# Reviewing a minibinder against a Deinococcus MarR family regulator

A surface made largely of short or nonpolar side chains offers few charges to pair, so a binder has to recognize it mostly by shape. That is the problem at this site on a MarR family transcriptional regulator from Deinococcus, where alanine, leucine and proline sit among polar residues, mainly on helices.

Target sequence: MSARMDNDTAALLERIRSDWARLNHGQGPDSDGLTPSAGPMLTLLLLERLHAALGREIERTYAASGLNAAGWDLLLTLYRSAPPEGLRPTELSALAAISGPSTSNRIVRLLEKGLIERREDERDRRSASIRLTPQGRALVTHLLPAHLATTQRVLAPLSAQEQRTLEELAGRMLAGLEQGV

Starting minibinder, 75 residues: SRVAERLSRYSAAEVIEILVNAEPYPSDLSAEQLERWLRRSVRAAYGEEAVSGTPEAEEGFREFVIKFALIFLDP

Modelled complex:
Amino acid sequence: MSARMDNDTAALLERIRSDWARLNHGQGPDSDGLTPSAGPMLTLLLLERLHAALGREIERTYAASGLNAAGWDLLLTLYRSAPPEGLRPTELSALAAISGPSTSNRIVRLLEKGLIERREDERDRRSASIRLTPQGRALVTHLLPAHLATTQRVLAPLSAQEQRTLEELAGRMLAGLEQGV
Amino acid sequence: SRVAERLSRYSAAEVIEILVNAEPYPSDLSAEQLERWLRRSVRAAYGEEAVSGTPEAEEGFREFVIKFALIFLDP
């Protein structure tokens, strides 16, 4: 299994590298020259493929429950980060790992499934908070062992030091992107 | 829903058996193991009275089990 996946990926990267080298080969009248720095583009293509592959592996944990990635992420966010009174939608949005789709849509779908509940303060309706229901907590705790085992399995090819290095490098890239826009 | 109506006729043990044999259910737990786990979940959520063995506690457990099973059987 791993050898075939490694071979398929290596072949793809070699083909892409070769195709880009051919585009740079002729500095002639076609003006098709690419910069010598095509390496960064290949690195980002690899990260795109890695991201998609990781998503497919994680999906196995939650797909049978009718959740999508955004719903699972919101449940995990509540499980790991919510105090007993819950989190306000803006706090949920800030703590979620998946940026993108409106937090409002995620909340509506999970409310309909009975996995989360809204609690309003009678004195201030704008202070409503979201928390897991007992059913939602049971679902998360039921699925969590398989989720954690998946995360361990996908990182197992890396040593502990390599995992720490990957975290540092990813964090540096994210910080740089946040400063640029 | 039709699935919820059908499950309403079964005991908690019967619903658990249905769930562990359902194709979409993603766990290797036996019915006995799943029942034990669900009772721990109920105790954590509702306290010791919810697992006291009274008829009221057992009906509450049955309702919890049905709702849990519906997550997978009527997604």

Every structure and binding outcome here is computed, and none has been measured.

In the starting model, binder helix 4 lays Phe64, Lys67 and Phe68 along the target helix bearing Pro134, Gln135, Ala138 and His142. Binder Ile71 and Phe72 cover a neighboring patch of target Ala64, Ser65, Leu115 and Leu139. Binder helix 3 contributes Trp37, Ala45 and Tyr46, while Tyr25, in a binder loop, hydrogen bonds to target His142. Each candidate is a single mutation of the current lead, which is initially this starting design.

## 1. Ile66Glu

The short version for Ile66Glu: likely no change in predicted binding. Although this position belongs to binder helix 4, neither isoleucine nor glutamate makes a lasting contact with the target. The backbone hydrogen bonds linking binder Phe64 and Phe68 to target Gln135 drop out at no evident cost. The mutation is not carried forward.

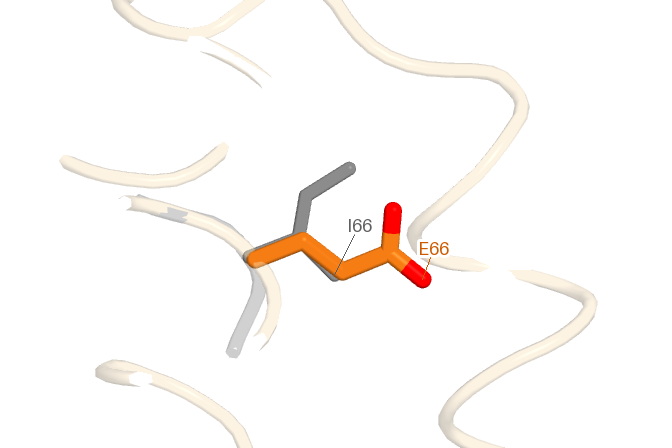
Ile66Glu, with the old side chain gray and the new one orange; target residues, blue in close-ups, are too distant to appear. Throughout, dashed lines are the polar contacts of just the one model drawn; the text counts only contacts that most of the models share.

## 2. Tyr46Trp

With Tyr46Trp, the modelled complex seems just as tightly bound. Tyrosine on binder helix 3 rests against target Pro134, and tryptophan does the same. Aromatic faces pair well with proline rings, and the larger ring system apparently adds nothing. The current lead keeps Tyr46.

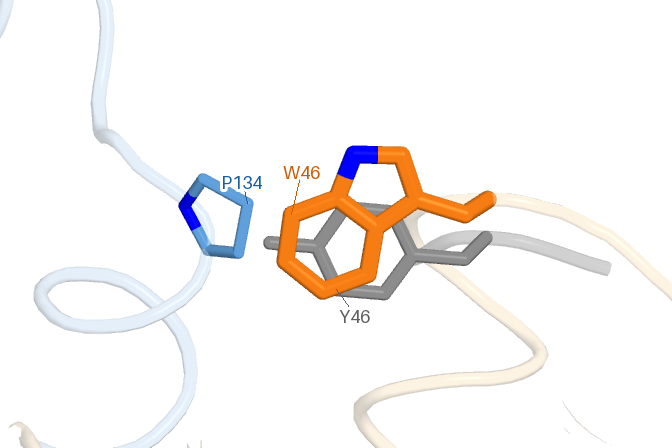
Tyr46Trp beside target Pro134.

## 3. Tyr46Ile

Benchmarked against the current lead, Tyr46Ile ranks far lower for predicted binding. Where tyrosine meets target Pro134, the isoleucine variant has no reliable placement, so its contacts cannot be read. Since tryptophan is tolerated, the position probably needs the reach and flat face of an aromatic ring. Tyr46 stays.

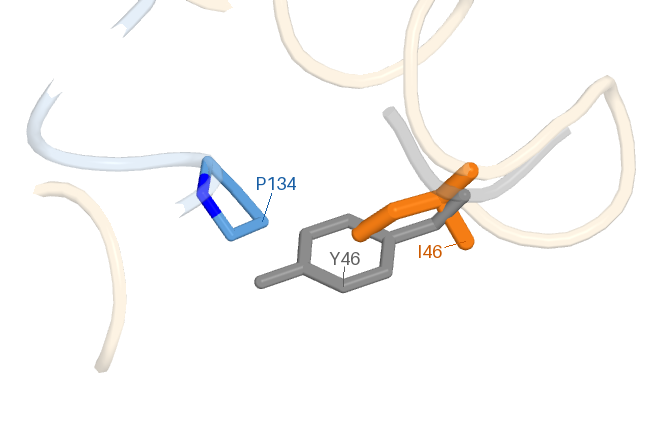
Tyr46Ile near target Pro134, with the variant laid onto the earlier design's pose.

## 4. Pro26Ile

For Pro26Ile, the prediction in brief is much worse binding. Pro26, in the binder loop, only grazes target Ala64 and Leu143, yet with isoleucine the binding arrangement becomes uncertain. Such light contacts do not explain the loss. Proline restricts backbone rotation and may hold the loop in shape, and it is retained.

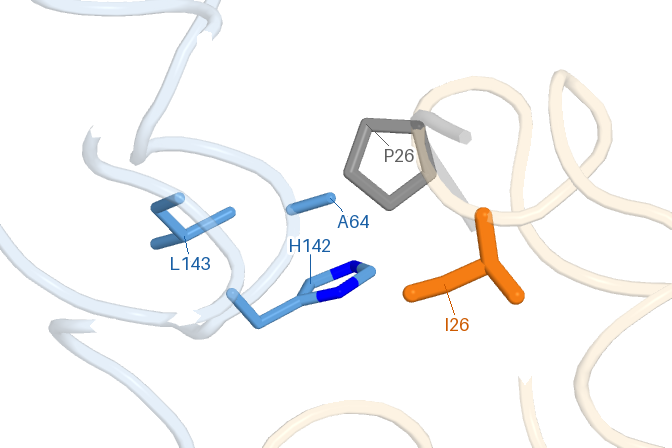
Pro26Ile with target Ala64, His142 and Leu143.

## 5. Trp37Phe

With Trp37Phe, the predicted complex seems more tightly bound. Both rings, projecting from binder helix 3, lie against target Ala138, Thr141 and His142. Binder Leu29 now also reaches His142, while the backbone hydrogen bonds to target Gln135 disappear. The smaller ring may cover the same patch while letting the binder's Leu29 settle closer. This candidate becomes the current lead.

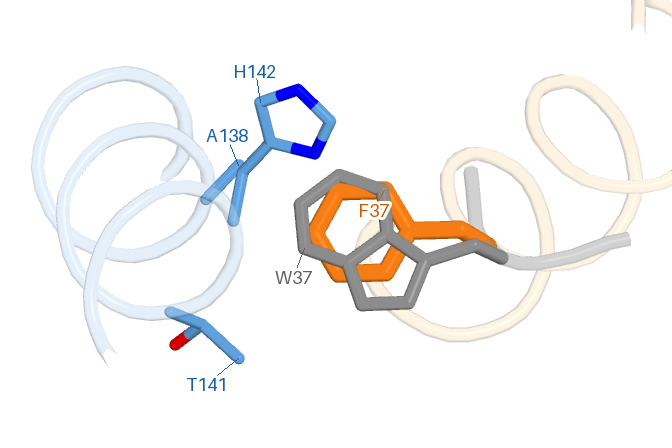
Trp37Phe with target Ala138, Thr141 and His142.

## 6. Phe64Tyr

Against the current lead, Phe64Tyr ranks far lower for computed binding. Binder Phe64 on helix 4 nestles among target Pro134, Gln135 and Ala138, whereas the tyrosine variant cannot be placed with confidence. The only addition is a hydroxyl, which suggests that this spot lacks either room or a hydrogen bonding partner for it. Phe64 stays.

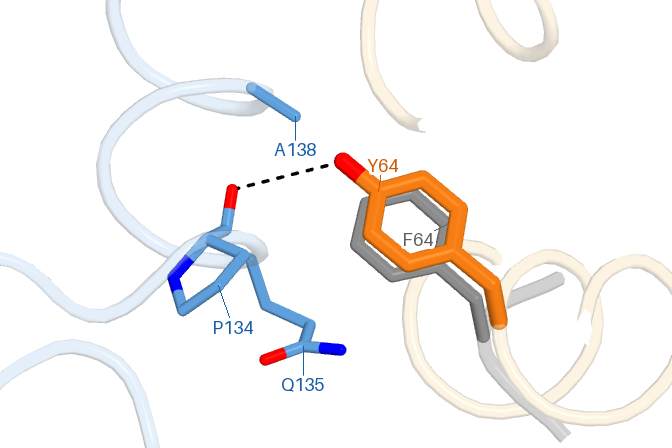
Phe64Tyr with target Pro134, Gln135 and Ala138.

## 7. Pro24Gly

The short version for Pro24Gly: better binding is expected. Proline in the binder loop presses on target Ala64, which glycine only brushes, and binder Phe64 and Phe68 regain their backbone hydrogen bonds to target Gln135. A more flexible loop may help helix 4 seat itself, though those bonds alone have not tracked the outcomes. Gly24 joins Phe37 in the current lead.

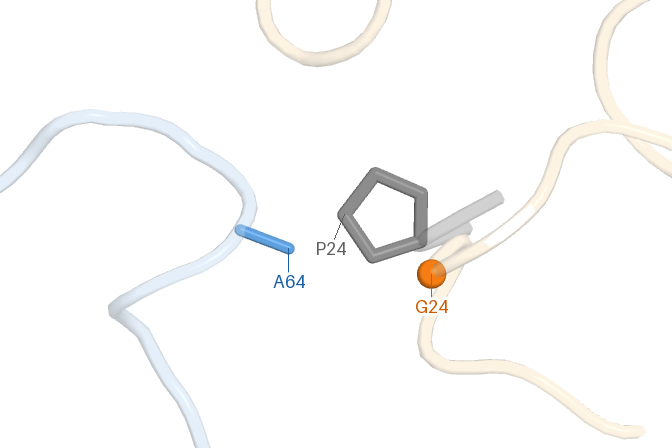
Pro24Gly beside target Ala64.

## 8. Ala4Arg

With Ala4Arg, the computed complex seems about as tightly bound as before. Neither side chain at this position on binder helix 1 engages the target steadily, so the new charge presumably faces solvent. The current lead is unchanged.

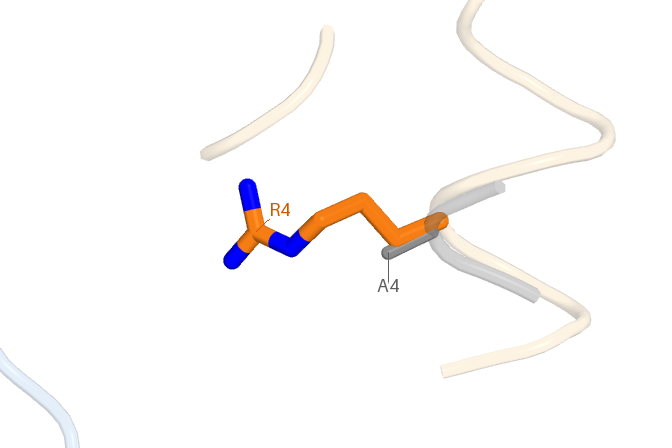
Ala4Arg, with no target residue near enough to be drawn.

## 9. Ala45Tyr

Compared with the current lead, Ala45Tyr ranks far lower for predicted binding. Both residues contact target Pro134 from binder helix 3, but with tyrosine the backbone hydrogen bonds to target Gln135 are lost. A bulky ring in place of a methyl group may wedge the surfaces apart. Ala45 is kept.

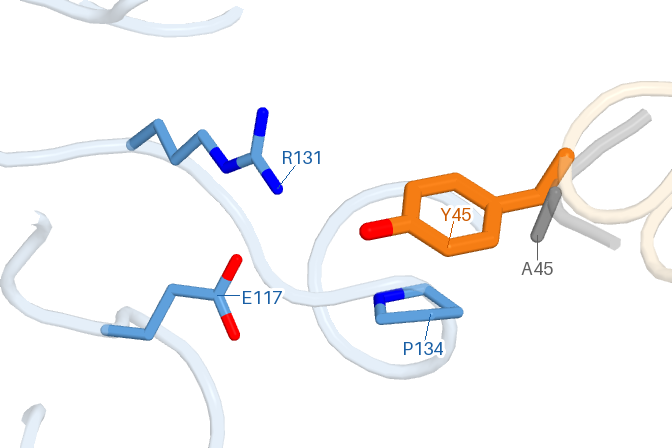
Ala45Tyr with target Glu117, Arg131 and Pro134.

## 10. Phe68Leu

In short, Phe68Leu is predicted to bind much worse. Phe68 on binder helix 4 covers target Ala138 and His142 and has a backbone hydrogen bond to target Gln135. The leucine variant yields no dependable complex and is set aside. Leucine is also hydrophobic, so the ring's size and flat shape probably matter.

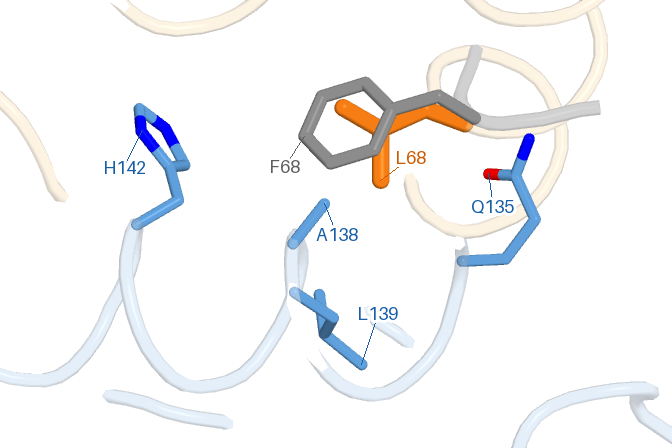
Phe68Leu with target Gln135, Ala138, Leu139 and His142.

## 11. Phe68Tyr

With Phe68Tyr, the modelled complex seems far more loosely bound. The ring still meets target Ala138 but trades His142 for Leu139. Both backbone hydrogen bonds to target Gln135 vanish, and binder Phe64 leaves target Ala138. A new contact between binder Pro26 and target Leu143 does not compensate. Accommodating the hydroxyl appears to disturb the fit of helix 4, and Phe68 stays.

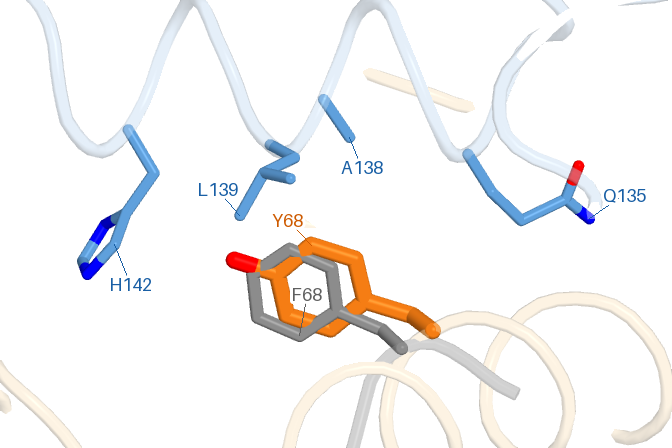
Phe68Tyr with target Gln135, Ala138, Leu139 and His142.

## 12. Pro26Trp

Benchmarked against the current lead, Pro26Trp ranks far lower for computed binding. In that lead, binder Pro26 rests on target Ala64, while the tryptophan variant has no trustworthy placement. Isoleucine fares similarly, consistent with a loop that needs proline's rigidity or has little room for bulk. Pro26 remains.

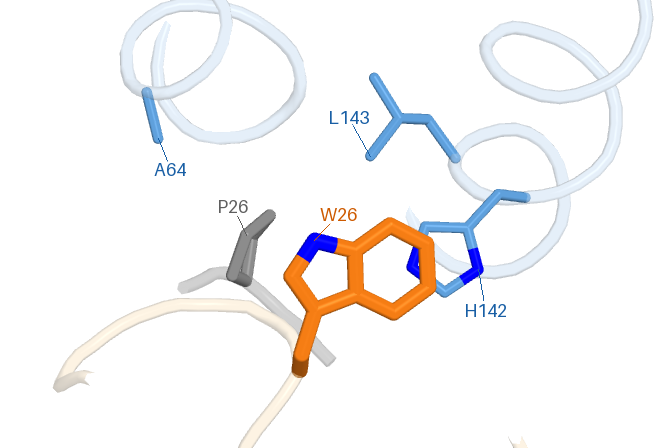
Pro26Trp laid onto the earlier design's pose, with target Ala64, His142 and Leu143.

## 13. Phe37Thr

The short version for Phe37Thr: much worse predicted binding. The binder adopts a different pose, in which threonine merely skims target Pro145 and the ring's contacts with target Ala138, Thr141 and His142 are gone. Threonine is probably too short to span that patch from helix 3. The current lead keeps Phe37.

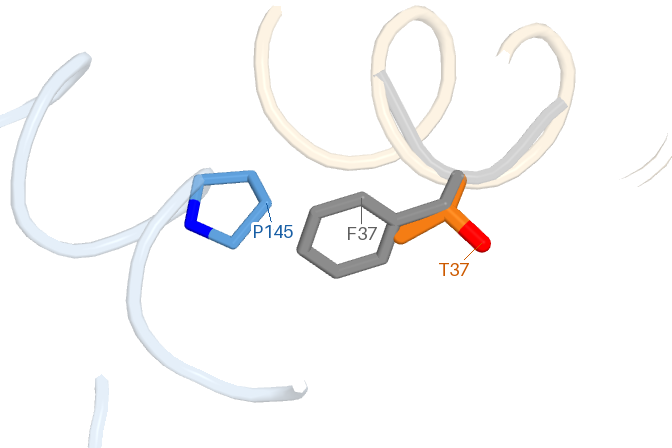
Phe37Thr near target Pro145, with the old binder laid onto the new pose.

## 14. Ser41Gln

With Ser41Gln, the predicted complex seems more tightly bound. Serine, one turn along binder helix 3 from Phe37, hardly reaches target Ala138, whereas glutamine lies against it. No new hydrogen bond to the target appears, so the benefit plausibly comes from a longer side chain filling a gap. Gln41 is carried into the current lead.

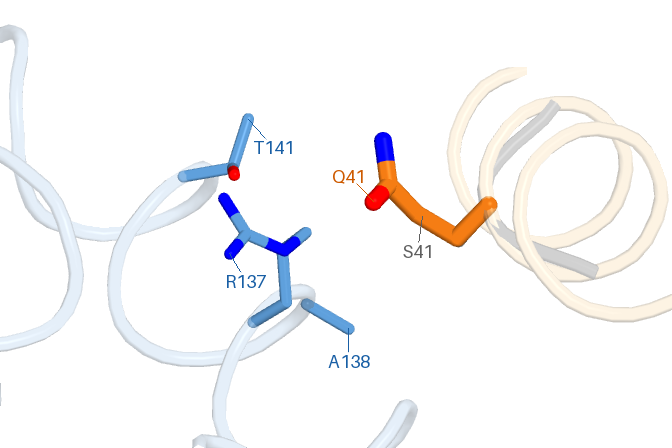
Ser41Gln with target Arg137, Ala138 and Thr141.

## 15. Phe37Glu

Set against the current lead, Phe37Glu ranks lower for predicted binding. Glutamate keeps contact with target His142 and adds a hydrogen bond to it, but gives up target Ala138 and Thr141. The polar link may explain why the penalty is milder than threonine's, yet it seems a poor exchange for broad ring packing. Phe37 stays.

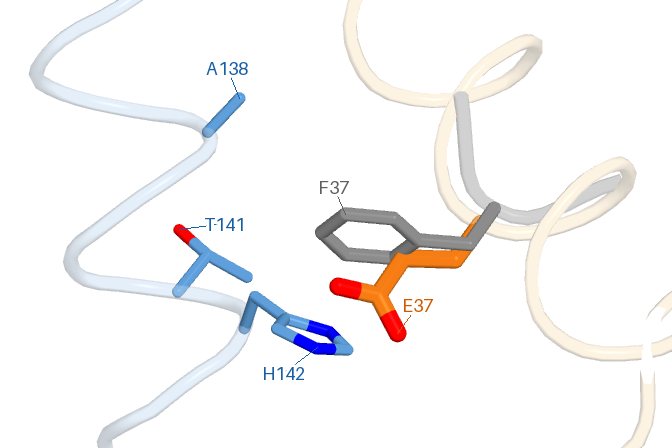
Phe37Glu with target Ala138, Thr141 and His142.

## 16. Ser27Leu

For Ser27Leu, the prediction in brief is much worse binding. Serine in the binder loop only grazes target His142. Leucine settles against that histidine, and binder Leu29 loses its own contact there. The new side chain may displace a better placed neighbor or distort the loop, and it is not kept.

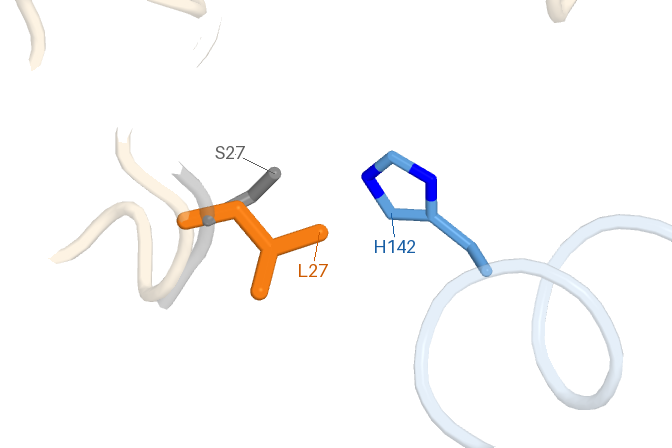
Ser27Leu beside target His142.

## 17. Phe37Thr

With Phe37Thr, now in a binder carrying Gln41, the modelled complex seems far more loosely bound. Threonine holds none of the ring's contacts, and binder Leu29 also leaves target His142, although binder Phe72 gains contact with it. Gln41 apparently cannot make up for the missing ring, so Phe37 is retained.

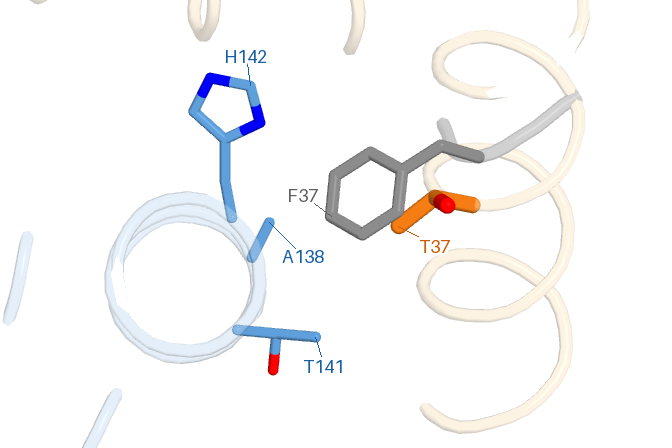
Phe37Thr with target Ala138, Thr141 and His142.

## What this target wants from a binder

The best design of the series is Pro24Gly/Trp37Phe/Ser41Gln. It ranks far above the start for predicted binding, and its interface is modelled with confidence.

Final sequence: SRVAERLSRYSAAEVIEILVNAEGYPSDLSAEQLERFLRRQVRAAYGEEAVSGTPEAEEGFREFVIKFALIFLDP

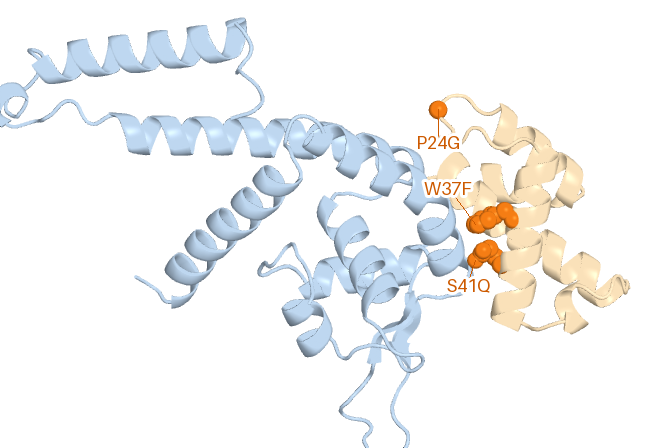
The whole final complex, with the target pale blue, the binder pale orange and the Pro24Gly/Trp37Phe/Ser41Gln changes as orange spheres.

The predictions favor closely fitted aromatic rings along the target helix from Pro134 to His142. Phenylalanine is the best residue tried at binder positions 37, 64 and 68, while position 46 accepts tyrosine or tryptophan. Beside those rings, the models prefer a small alanine at binder position 45 and a glutamine at 41 that reaches target Ala138.

In the binder loop, they favor glycine at 24, proline at 26 and serine at 27, with binder Tyr25 and Leu29 meeting target His142. Binder Lys67 contacts target Gln135, and binder Ile71 and Phe72 cover the patch around target Ser65 and Leu139. Binder positions 25, 29, 67, 71 and 72 are never varied, so their preferences remain open.

Charges added away from the interface, at binder positions 4 and 66, make no predicted difference. The computed outcomes argue against adding a ring hydroxyl at binder position 64 or 68, removing the ring at 37, 46 or 68, and placing bulky side chains at 26, 27 or 45.